# Mutations in a nanobody designed against a DUF1491 family protein

The target was a DUF1491 family protein from Acetobacteraceae.

Target sequence: MTARLKAGLWVRALLRQTAMQGHSAMVLRRGDEDAGAVIVVLIDRAGGLAVLREQAAFGEDEAGWTRVEVADQAALDAYLDRQRRYDPDLWVIELEVPAVSDPVEGTLGTRGAA

Starting nanobody (both chains numbered sequentially): QVQLQESGGGLVQAGGSLRLSCAASGHDLEDAHVGWFRQAPGKEREFVGAIGRGSRRTSYADSVKDRFTISRDNAKNTVYLEMNNLKPEDTAVYYCAATSRPGIDPQLEEYYEYWGQGTQVTVSS

Predicted complex (target, then binder):
Amino acid sequence: MTARLKAGLWVRALLRQTAMQGHSAMVLRRGDEDAGAVIVVLIDRAGGLAVLREQAAFGEDEAGWTRVEVADQAALDAYLDRQRRYDPDLWVIELEVPAVSDPVEGTLGTRGAA
Amino acid sequence: QVQLQESGGGLVQAGGSLRLSCAASGHDLEDAHVGWFRQAPGKEREFVGAIGRGSRRTSYADSVKDRFTISRDNAKNTVYLEMNNLKPEDTAVYYCAATSRPGIDPQLEEYYEYWGQGTQVTVSS
């Protein structure tokens, strides 16, 4: 079992990776630097919205992300407010992608491996 | 060259509202992350909130969440900070800042390439 990357380190790596790809990214909410869970808000230029929630625990053969469909901005805001109330150590990152329907989960990776 | 100019500051009573504007020349704010910061007398400058490049997603400091709203009008190349339910502790010089860097943590001043001169907001009790 490999040690899990610190949340802040993973987030900074994500910001650097998106800059290399020319895509926009912004930390919307800082969480706990060490163990904070991560939510990624996906946006695209067509107005698409989606959410990737980091799974708190998963085995070696699990994907590590749960995709949450949100219908619009109000639904997204309500979802994020609920998650923050439940887990105040949560990180929230906005990530621009070419299309929110694309399965970016595989390229994001997980915090479970070095 | 890029220039940012804040406006809309002034004196307001506690509980009141005020809207600040950040107008830009020399760069399209649609292509920028834009943040608001403030500095009270004798204190270090602190993050207020930000709006993301190419989106309407915003981030706010806990002290102003639910009272302040940031919005963008790309046709006017302007970003707004709408401040409601103002308190004496909101008294400060407010600065807008912008960057074309794709990935940022908006709370960190080092990410911002351009800064306005600031506008004074004074909240009386």

All structures and binding effects reported here were predicted by computation, not measured in a laboratory.

## Round 1: Ile104 to Arg

The Ile104 to Arg variant showed greatly reduced predicted binding. In the nanobody's CDR3, Ile104 had formed backbone hydrogen bonds with target strand residues Ala25 and Val27 and rested against Met26. With arginine, the complex could not be modelled reliably, perhaps because a long, charged side chain suited this nonpolar site poorly. The starting sequence remained the working design.

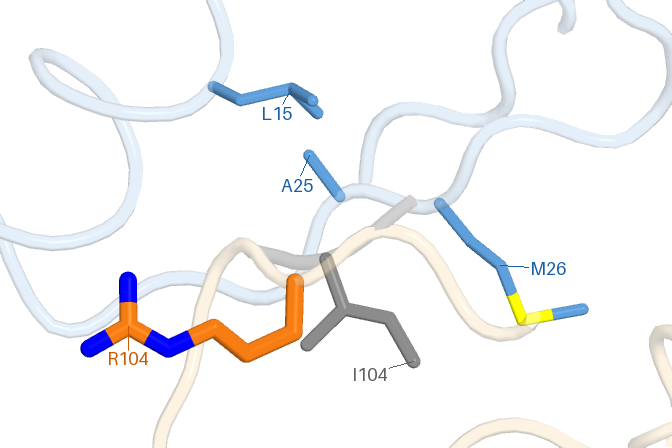
Ile104 to Arg, with the old side chain in gray, the new one in orange and target Leu15, Ala25 and Met26 in blue. In every panel, a dashed line is a polar contact in that particular model; only those that persist from model to model count as bonds in the text.

## Round 2: Gly54 to Asn and Ser59 to Pro

Relative to the working design, Gly54 to Asn with Ser59 to Pro made the nanobody a better predicted binder. In CDR2, Gly54 had made no stable contact, whereas Asn54 hydrogen-bonded to target Glu96. Pro59 gave up serine's hydrogen bond to the backbone of target Leu28 but lay against both Leu28 and Met26. Either mutation could have contributed, and both were carried forward.

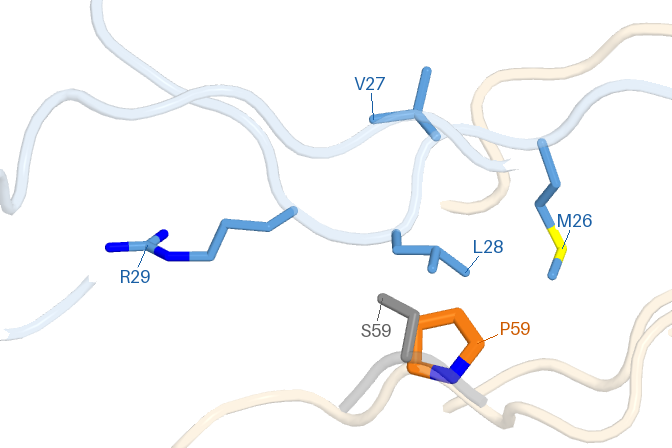
Ser59 to Pro, with target Met26, Val27, Leu28 and Arg29.

## Round 3: Ile104 to Leu

With Ile104 changed to Leu, recognition of the target was predicted to deteriorate. Leucine kept the backbone bonds to target Ala25 and Val27 and touched Met26, which isoleucine did not steadily do in the working design. These contacts did not explain the loss, although isoleucine's β-branching may better support an extended backbone. Ile104 was retained.

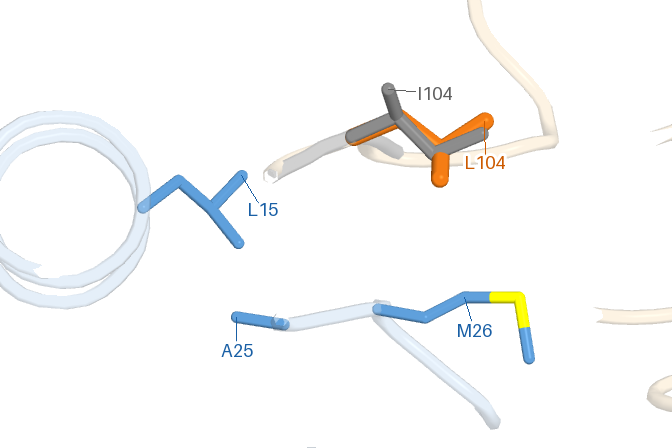
Ile104 to Leu, with target Leu15, Ala25 and Met26.

## Round 4: Pro102 to Phe and Pro106 to Val

The predicted effect of Pro102 to Phe with Pro106 to Val was a large reduction in binding. Phe102 preserved the contacts with target Ala19 and Ala25 and also reached Gly22 and His23. Val106 stayed against target Met26 but exchanged proline's packing on Val27 for a backbone hydrogen bond. Removing both prolines may have loosened CDR3, and the pair was discarded.

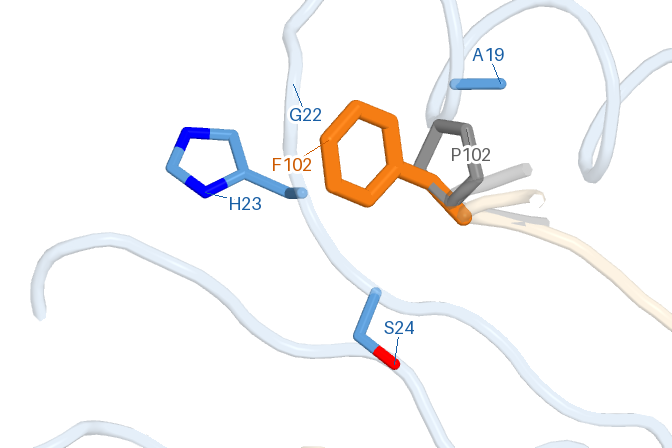
Pro102 to Phe, with target Ala19, Gly22, His23 and Ser24.

## Round 5: Arg57 to Met and Tyr112 to Phe

The variant combining Arg57 to Met and Tyr112 to Phe showed improved predicted binding. In CDR2, Arg57 had touched target Leu28 and formed a salt bridge with Asp77. Met57 lost that bridge but nestled against Leu28, Leu76 and Glu94, and the backbones of nanobody Met57 and Arg56 gained hydrogen bonds to target Glu94.

CDR3 position 112 made no stable contact with either side chain. A nonpolar residue among the target's leucines was thus the likelier cause, though it was not tested alone. Both mutations entered the working design.

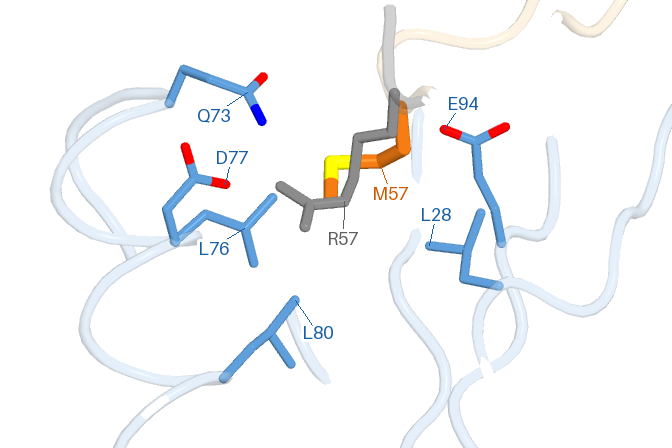
Arg57 to Met, with target Leu28, Gln73, Leu76, Asp77, Leu80 and Glu94.

## Round 6: Pro59 to Ser

Reverting Pro59 to Ser gave a predicted binder roughly equivalent to the working design. Serine regained its hydrogen bond to the backbone of target Leu28 and lost contact with Met26, apparently an even trade. This suggested that Asn54 had mattered more in round 2, although the surrounding sequence had since changed. Pro59 stayed.

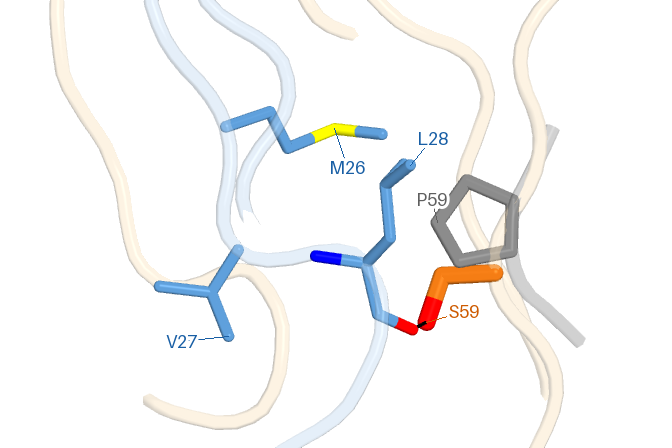
Pro59 to Ser, with target Met26, Val27 and Leu28.

## Round 7: Pro102 to Ser and Pro106 to Ile

When Pro102 became Ser and Pro106 became Ile, modelled recognition deteriorated sharply. Ser102 reproduced proline's contacts with target Ala19 and Ala25. Ile106, like valine earlier, replaced packing on target Val27 with a backbone bond. In CDR2, Arg56 and Met57 also lost their backbone bonds to target Glu94, suggesting that the disturbance spread beyond CDR3. Both prolines were kept.

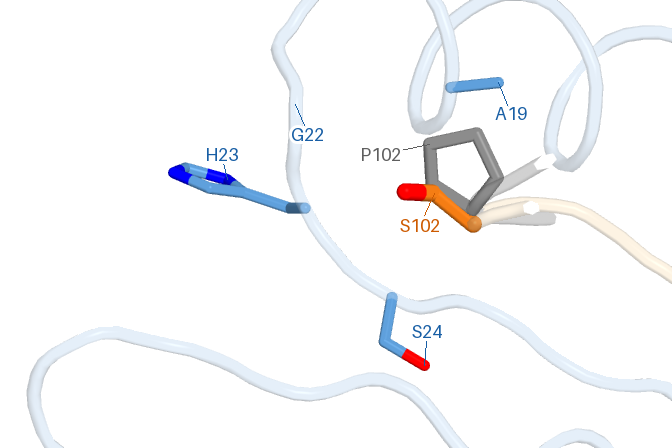
Pro102 to Ser, with target Ala19, Gly22, His23 and Ser24.

## Round 8: Arg56 to Asn and Pro106 to Met

The computed effect of Arg56 to Asn with Pro106 to Met was to reduce binding greatly. Arg56 had stretched across target Ile43 and Leu49, hydrogen-bonding to the Gly47 backbone and, through its own backbone, to Glu94. The shorter asparagine only grazed target Gln73. Met106 kept target Met26 but lost Val27. Either loss could have been responsible, and neither mutation was adopted.

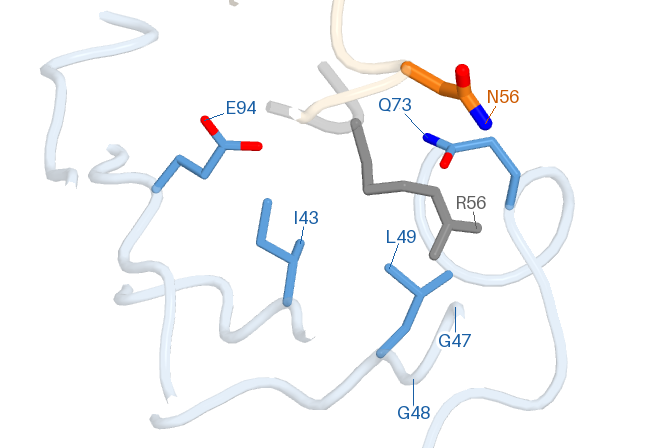
Arg56 to Asn, with target Ile43, Gly47, Gly48, Leu49, Gln73 and Glu94.

## Round 9: Gly52 to Pro and Ile104 to Leu

The Gly52 to Pro, Ile104 to Leu variant showed reduced predicted binding. In CDR2, Pro52 pressed against target Met26, which glycine had only brushed, while Leu104 matched isoleucine's contacts. Nanobody Ser55 and Arg56 lost hydrogen bonds to target Glu94, and Asn54 gained one. Because Leu104 had already been unfavorable alone, the effect of Pro52 remained uncertain. The working design was unchanged.

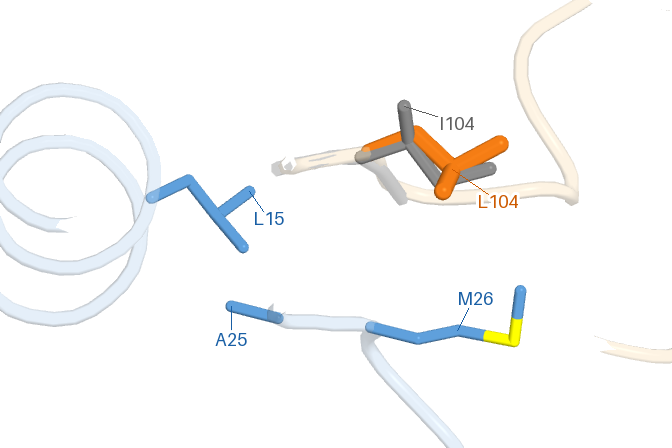
Ile104 to Leu, with target Leu15, Ala25 and Met26.

## Round 10: Ser55 to Thr

Relative to the working design, Ser55 to Thr made the nanobody an approximately equivalent predicted binder. This CDR2 serine had hydrogen-bonded to target Glu94. Threonine, larger by a methyl group, instead leaned on Met26 and Glu94, which may have offset the lost bond. Ser55 was retained.

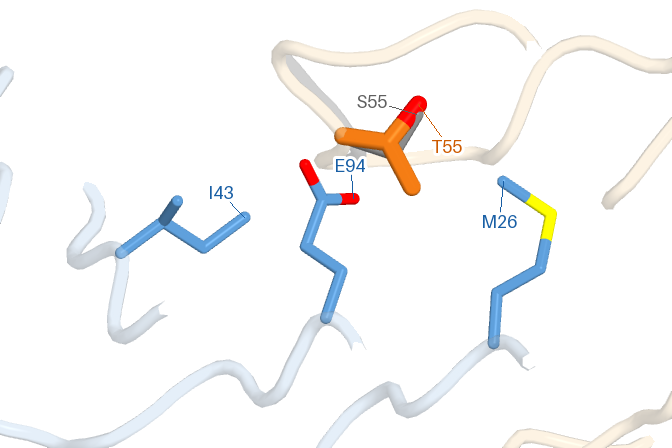
Ser55 to Thr, with target Met26, Ile43 and Glu94.

## Round 11: Gly52 to Lys and Ser55 to Thr

With Gly52 changed to Lys and Ser55 to Thr, recognition was predicted to deteriorate severely. Lys52 gained a salt bridge with target Glu94, a hydrogen bond to Ser24 and packing against Met26. However, Thr55 no longer engaged the target, and nanobody Arg53 lay near the similarly charged target Arg45. Since Thr55 alone had been neutral, lysine was the probable cause, perhaps by crowding CDR2 out of position. The pair was rejected.

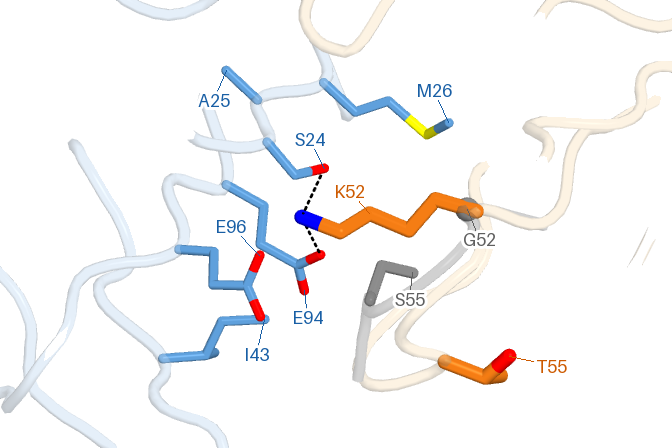
Gly52 to Lys and Ser55 to Thr, with target Ser24, Ala25, Met26, Ile43, Glu94 and Glu96.

## Round 12: Gln107 to Phe

The predicted effect of Gln107 to Phe was to improve binding. In CDR3, glutamine had rested only on target Arg30, whereas phenylalanine lay along Val27, Leu28, Arg29 and Arg30. Its flat ring probably covered more of the strand's end and the nonpolar parts of the arginine side chains. Phe107 joined the working design.

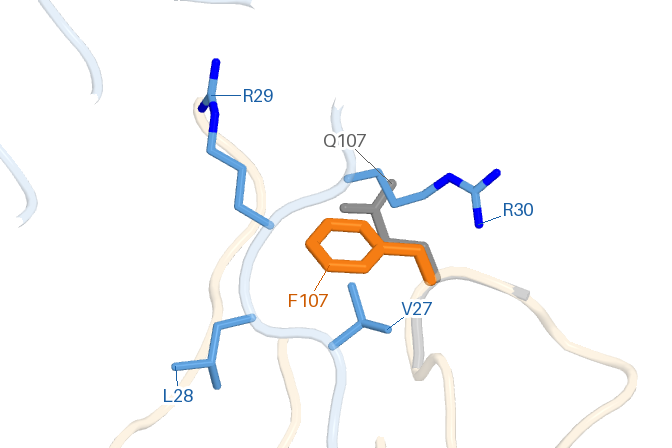
Gln107 to Phe, with target Val27, Leu28, Arg29 and Arg30.

## Round 13: Asp28 to Thr

The Asp28 to Thr variant showed essentially unchanged predicted binding. Neither side chain at this CDR1 position made stable contact with the target, which probably explained the tolerance. The mutation was not carried forward.

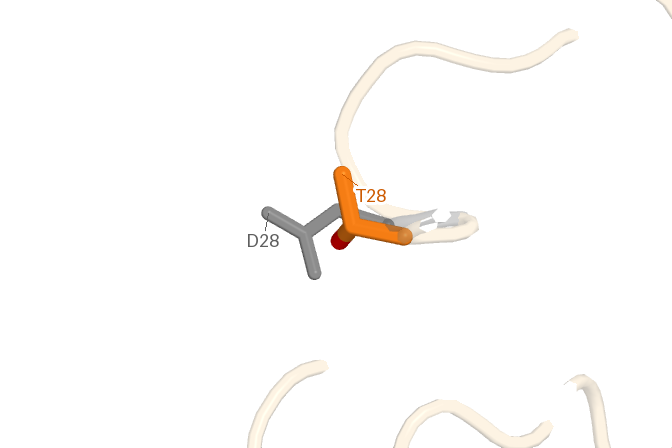
Asp28 to Thr, with no target residue near enough to be drawn.

## Round 14: Arg101 to Gln

Arg101 to Gln left the nanobody about as good a predicted binder as the working design. Although it adjoined the contacting stretch of CDR3, neither arginine nor glutamine steadily touched the target, so the positive charge appeared dispensable. Arg101 remained.

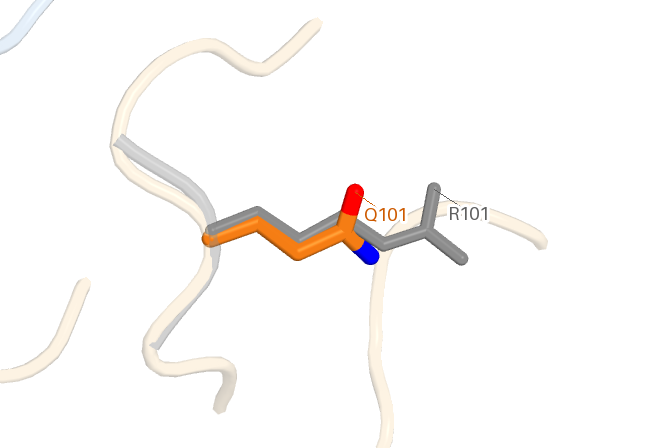
Arg101 to Gln, with no target residue near enough to be drawn.

## Round 15: Asp28 to Thr and Pro102 to Lys

When Asp28 became Thr and Pro102 became Lys, recognition was expected to continue largely unaltered. Thr28 again made no stable contact. Lys102 kept the packing on target Ala19 and the backbone bond to Ala25, and reached Gly22 and His23 without evident benefit. Proline therefore seemed unnecessary here, shifting suspicion for rounds 4 and 7 toward the loss of Pro106. Neither mutation was kept.

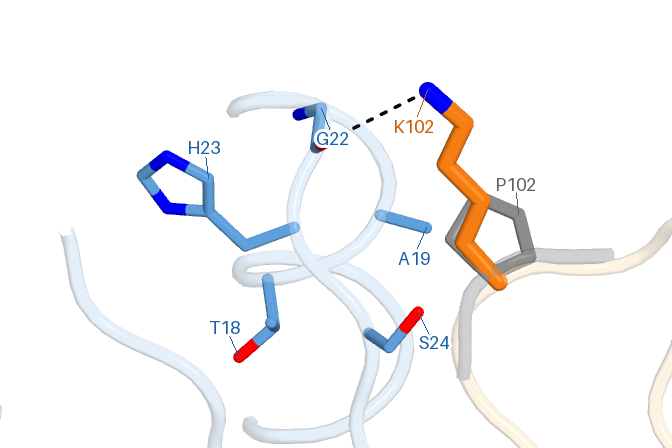
Pro102 to Lys, with target Thr18, Ala19, Gly22, His23 and Ser24.

## Round 16: Ser100 to Glu and Pro102 to Lys

Ser100 to Glu with Pro102 to Lys did essentially nothing to computed binding. In CDR3, Glu100 found no steady partner on the target, just as serine had not, and Lys102 repeated its previous contacts. The added negative charge appeared to be tolerated, and the working design stood.

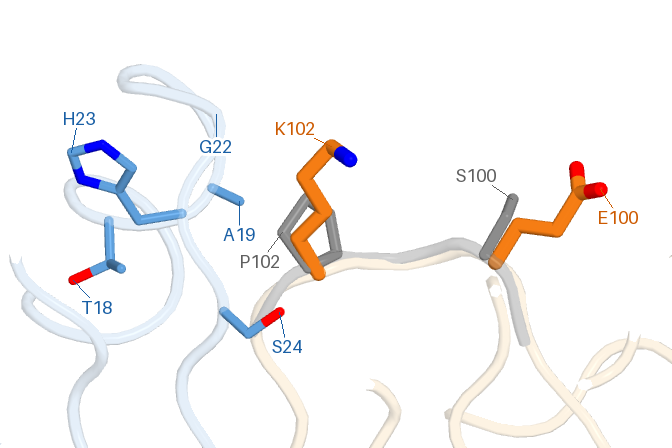
Ser100 to Glu and Pro102 to Lys, with target Thr18, Ala19, Gly22, His23 and Ser24.

## Round 17: Arg53 to Thr and Gly103 to Val

The variant carrying Arg53 to Thr and Gly103 to Val showed reduced predicted binding. In CDR2, Thr53 lost arginine's hydrogen bond to the backbone of target Gly22. In CDR3, Gly103 had only skimmed target Leu15, Ala19 and Ala25, whereas valine pressed against these as well as Thr18 and Ser24. The extra bulk may have crowded the space between the target's helix and strand. Both mutations were dropped.

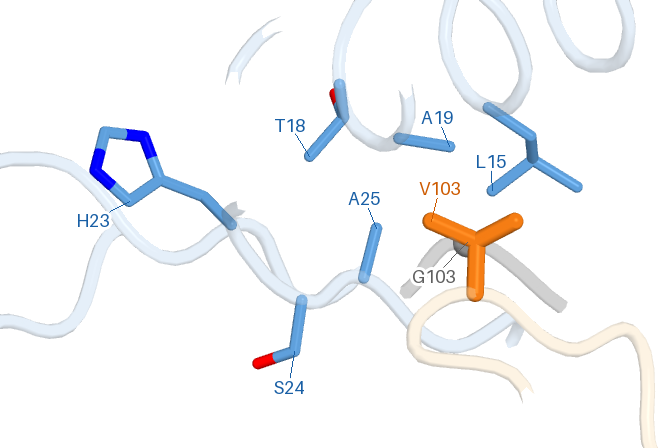
Gly103 to Val, with target Leu15, Thr18, Ala19, His23, Ser24 and Ala25.

## Round 18: Arg53 to Ser and Pro102 to Ala

Relative to the working design, Arg53 to Ser with Pro102 to Ala produced a comparable predicted binder. Ala102 preserved proline's contacts with target Ala19 and Ala25. Ser53 lost the bond to target Gly22 at no apparent cost, which pointed to Val103 as the likelier problem in round 17. Neither mutation was adopted.

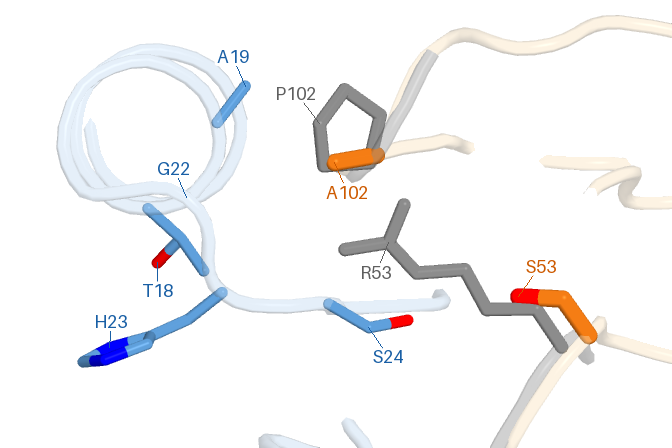
Arg53 to Ser and Pro102 to Ala, with target Thr18, Ala19, Gly22, His23 and Ser24.

## The final design

The best design emerged from round 12 and carried Gly54 to Asn, Arg57 to Met, Ser59 to Pro, Gln107 to Phe and Tyr112 to Phe. It was predicted to bind far better than the starting nanobody, with a confidently modelled interface.

Final sequence: QVQLQESGGGLVQAGGSLRLSCAASGHDLEDAHVGWFRQAPGKEREFVGAIGRNSRMTPYADSVKDRFTISRDNAKNTVYLEMNNLKPEDTAVYYCAATSRPGIDPFLEEYFEYWGQGTQVTVSS

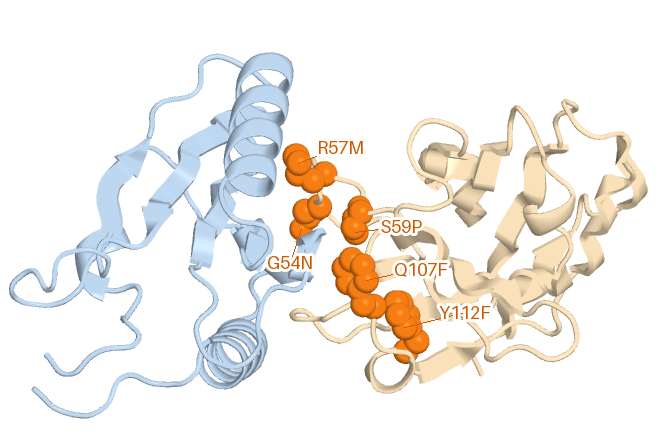
The final complex, with the target in pale blue, the nanobody in pale orange and side chains that differ from the start as orange spheres.

## What the predictions favored for this target

The predictions favored a CDR3 paired backbone to backbone with target Ala25 and Val27. This stretch did best with glycine at nanobody position 103, isoleucine at 104, proline at 106 and an aromatic ring at 107, beside target Val27 to Arg30. Nanobody Asp105 formed a salt bridge with target Arg30 but was never varied.

In CDR2, the favored arrangement placed a hydrogen-bonding asparagine at 54 by target Glu96, serine or threonine at 55 by Glu94, a long arginine at 56 across Ile43 and Leu49, and a nonpolar methionine at 57 against Leu28, Leu76 and Leu80. Nanobody positions 28, 53, 59, 100, 101 and 102 tolerated at least one alternative.

The predictions argued against arginine or leucine at nanobody position 104. They also disfavored replacing Pro106, shortening Arg56 and adding bulk at Gly52 or Gly103, although those inferences came from paired mutations. Extra contacts, even a salt bridge, did not by themselves ensure better predicted binding.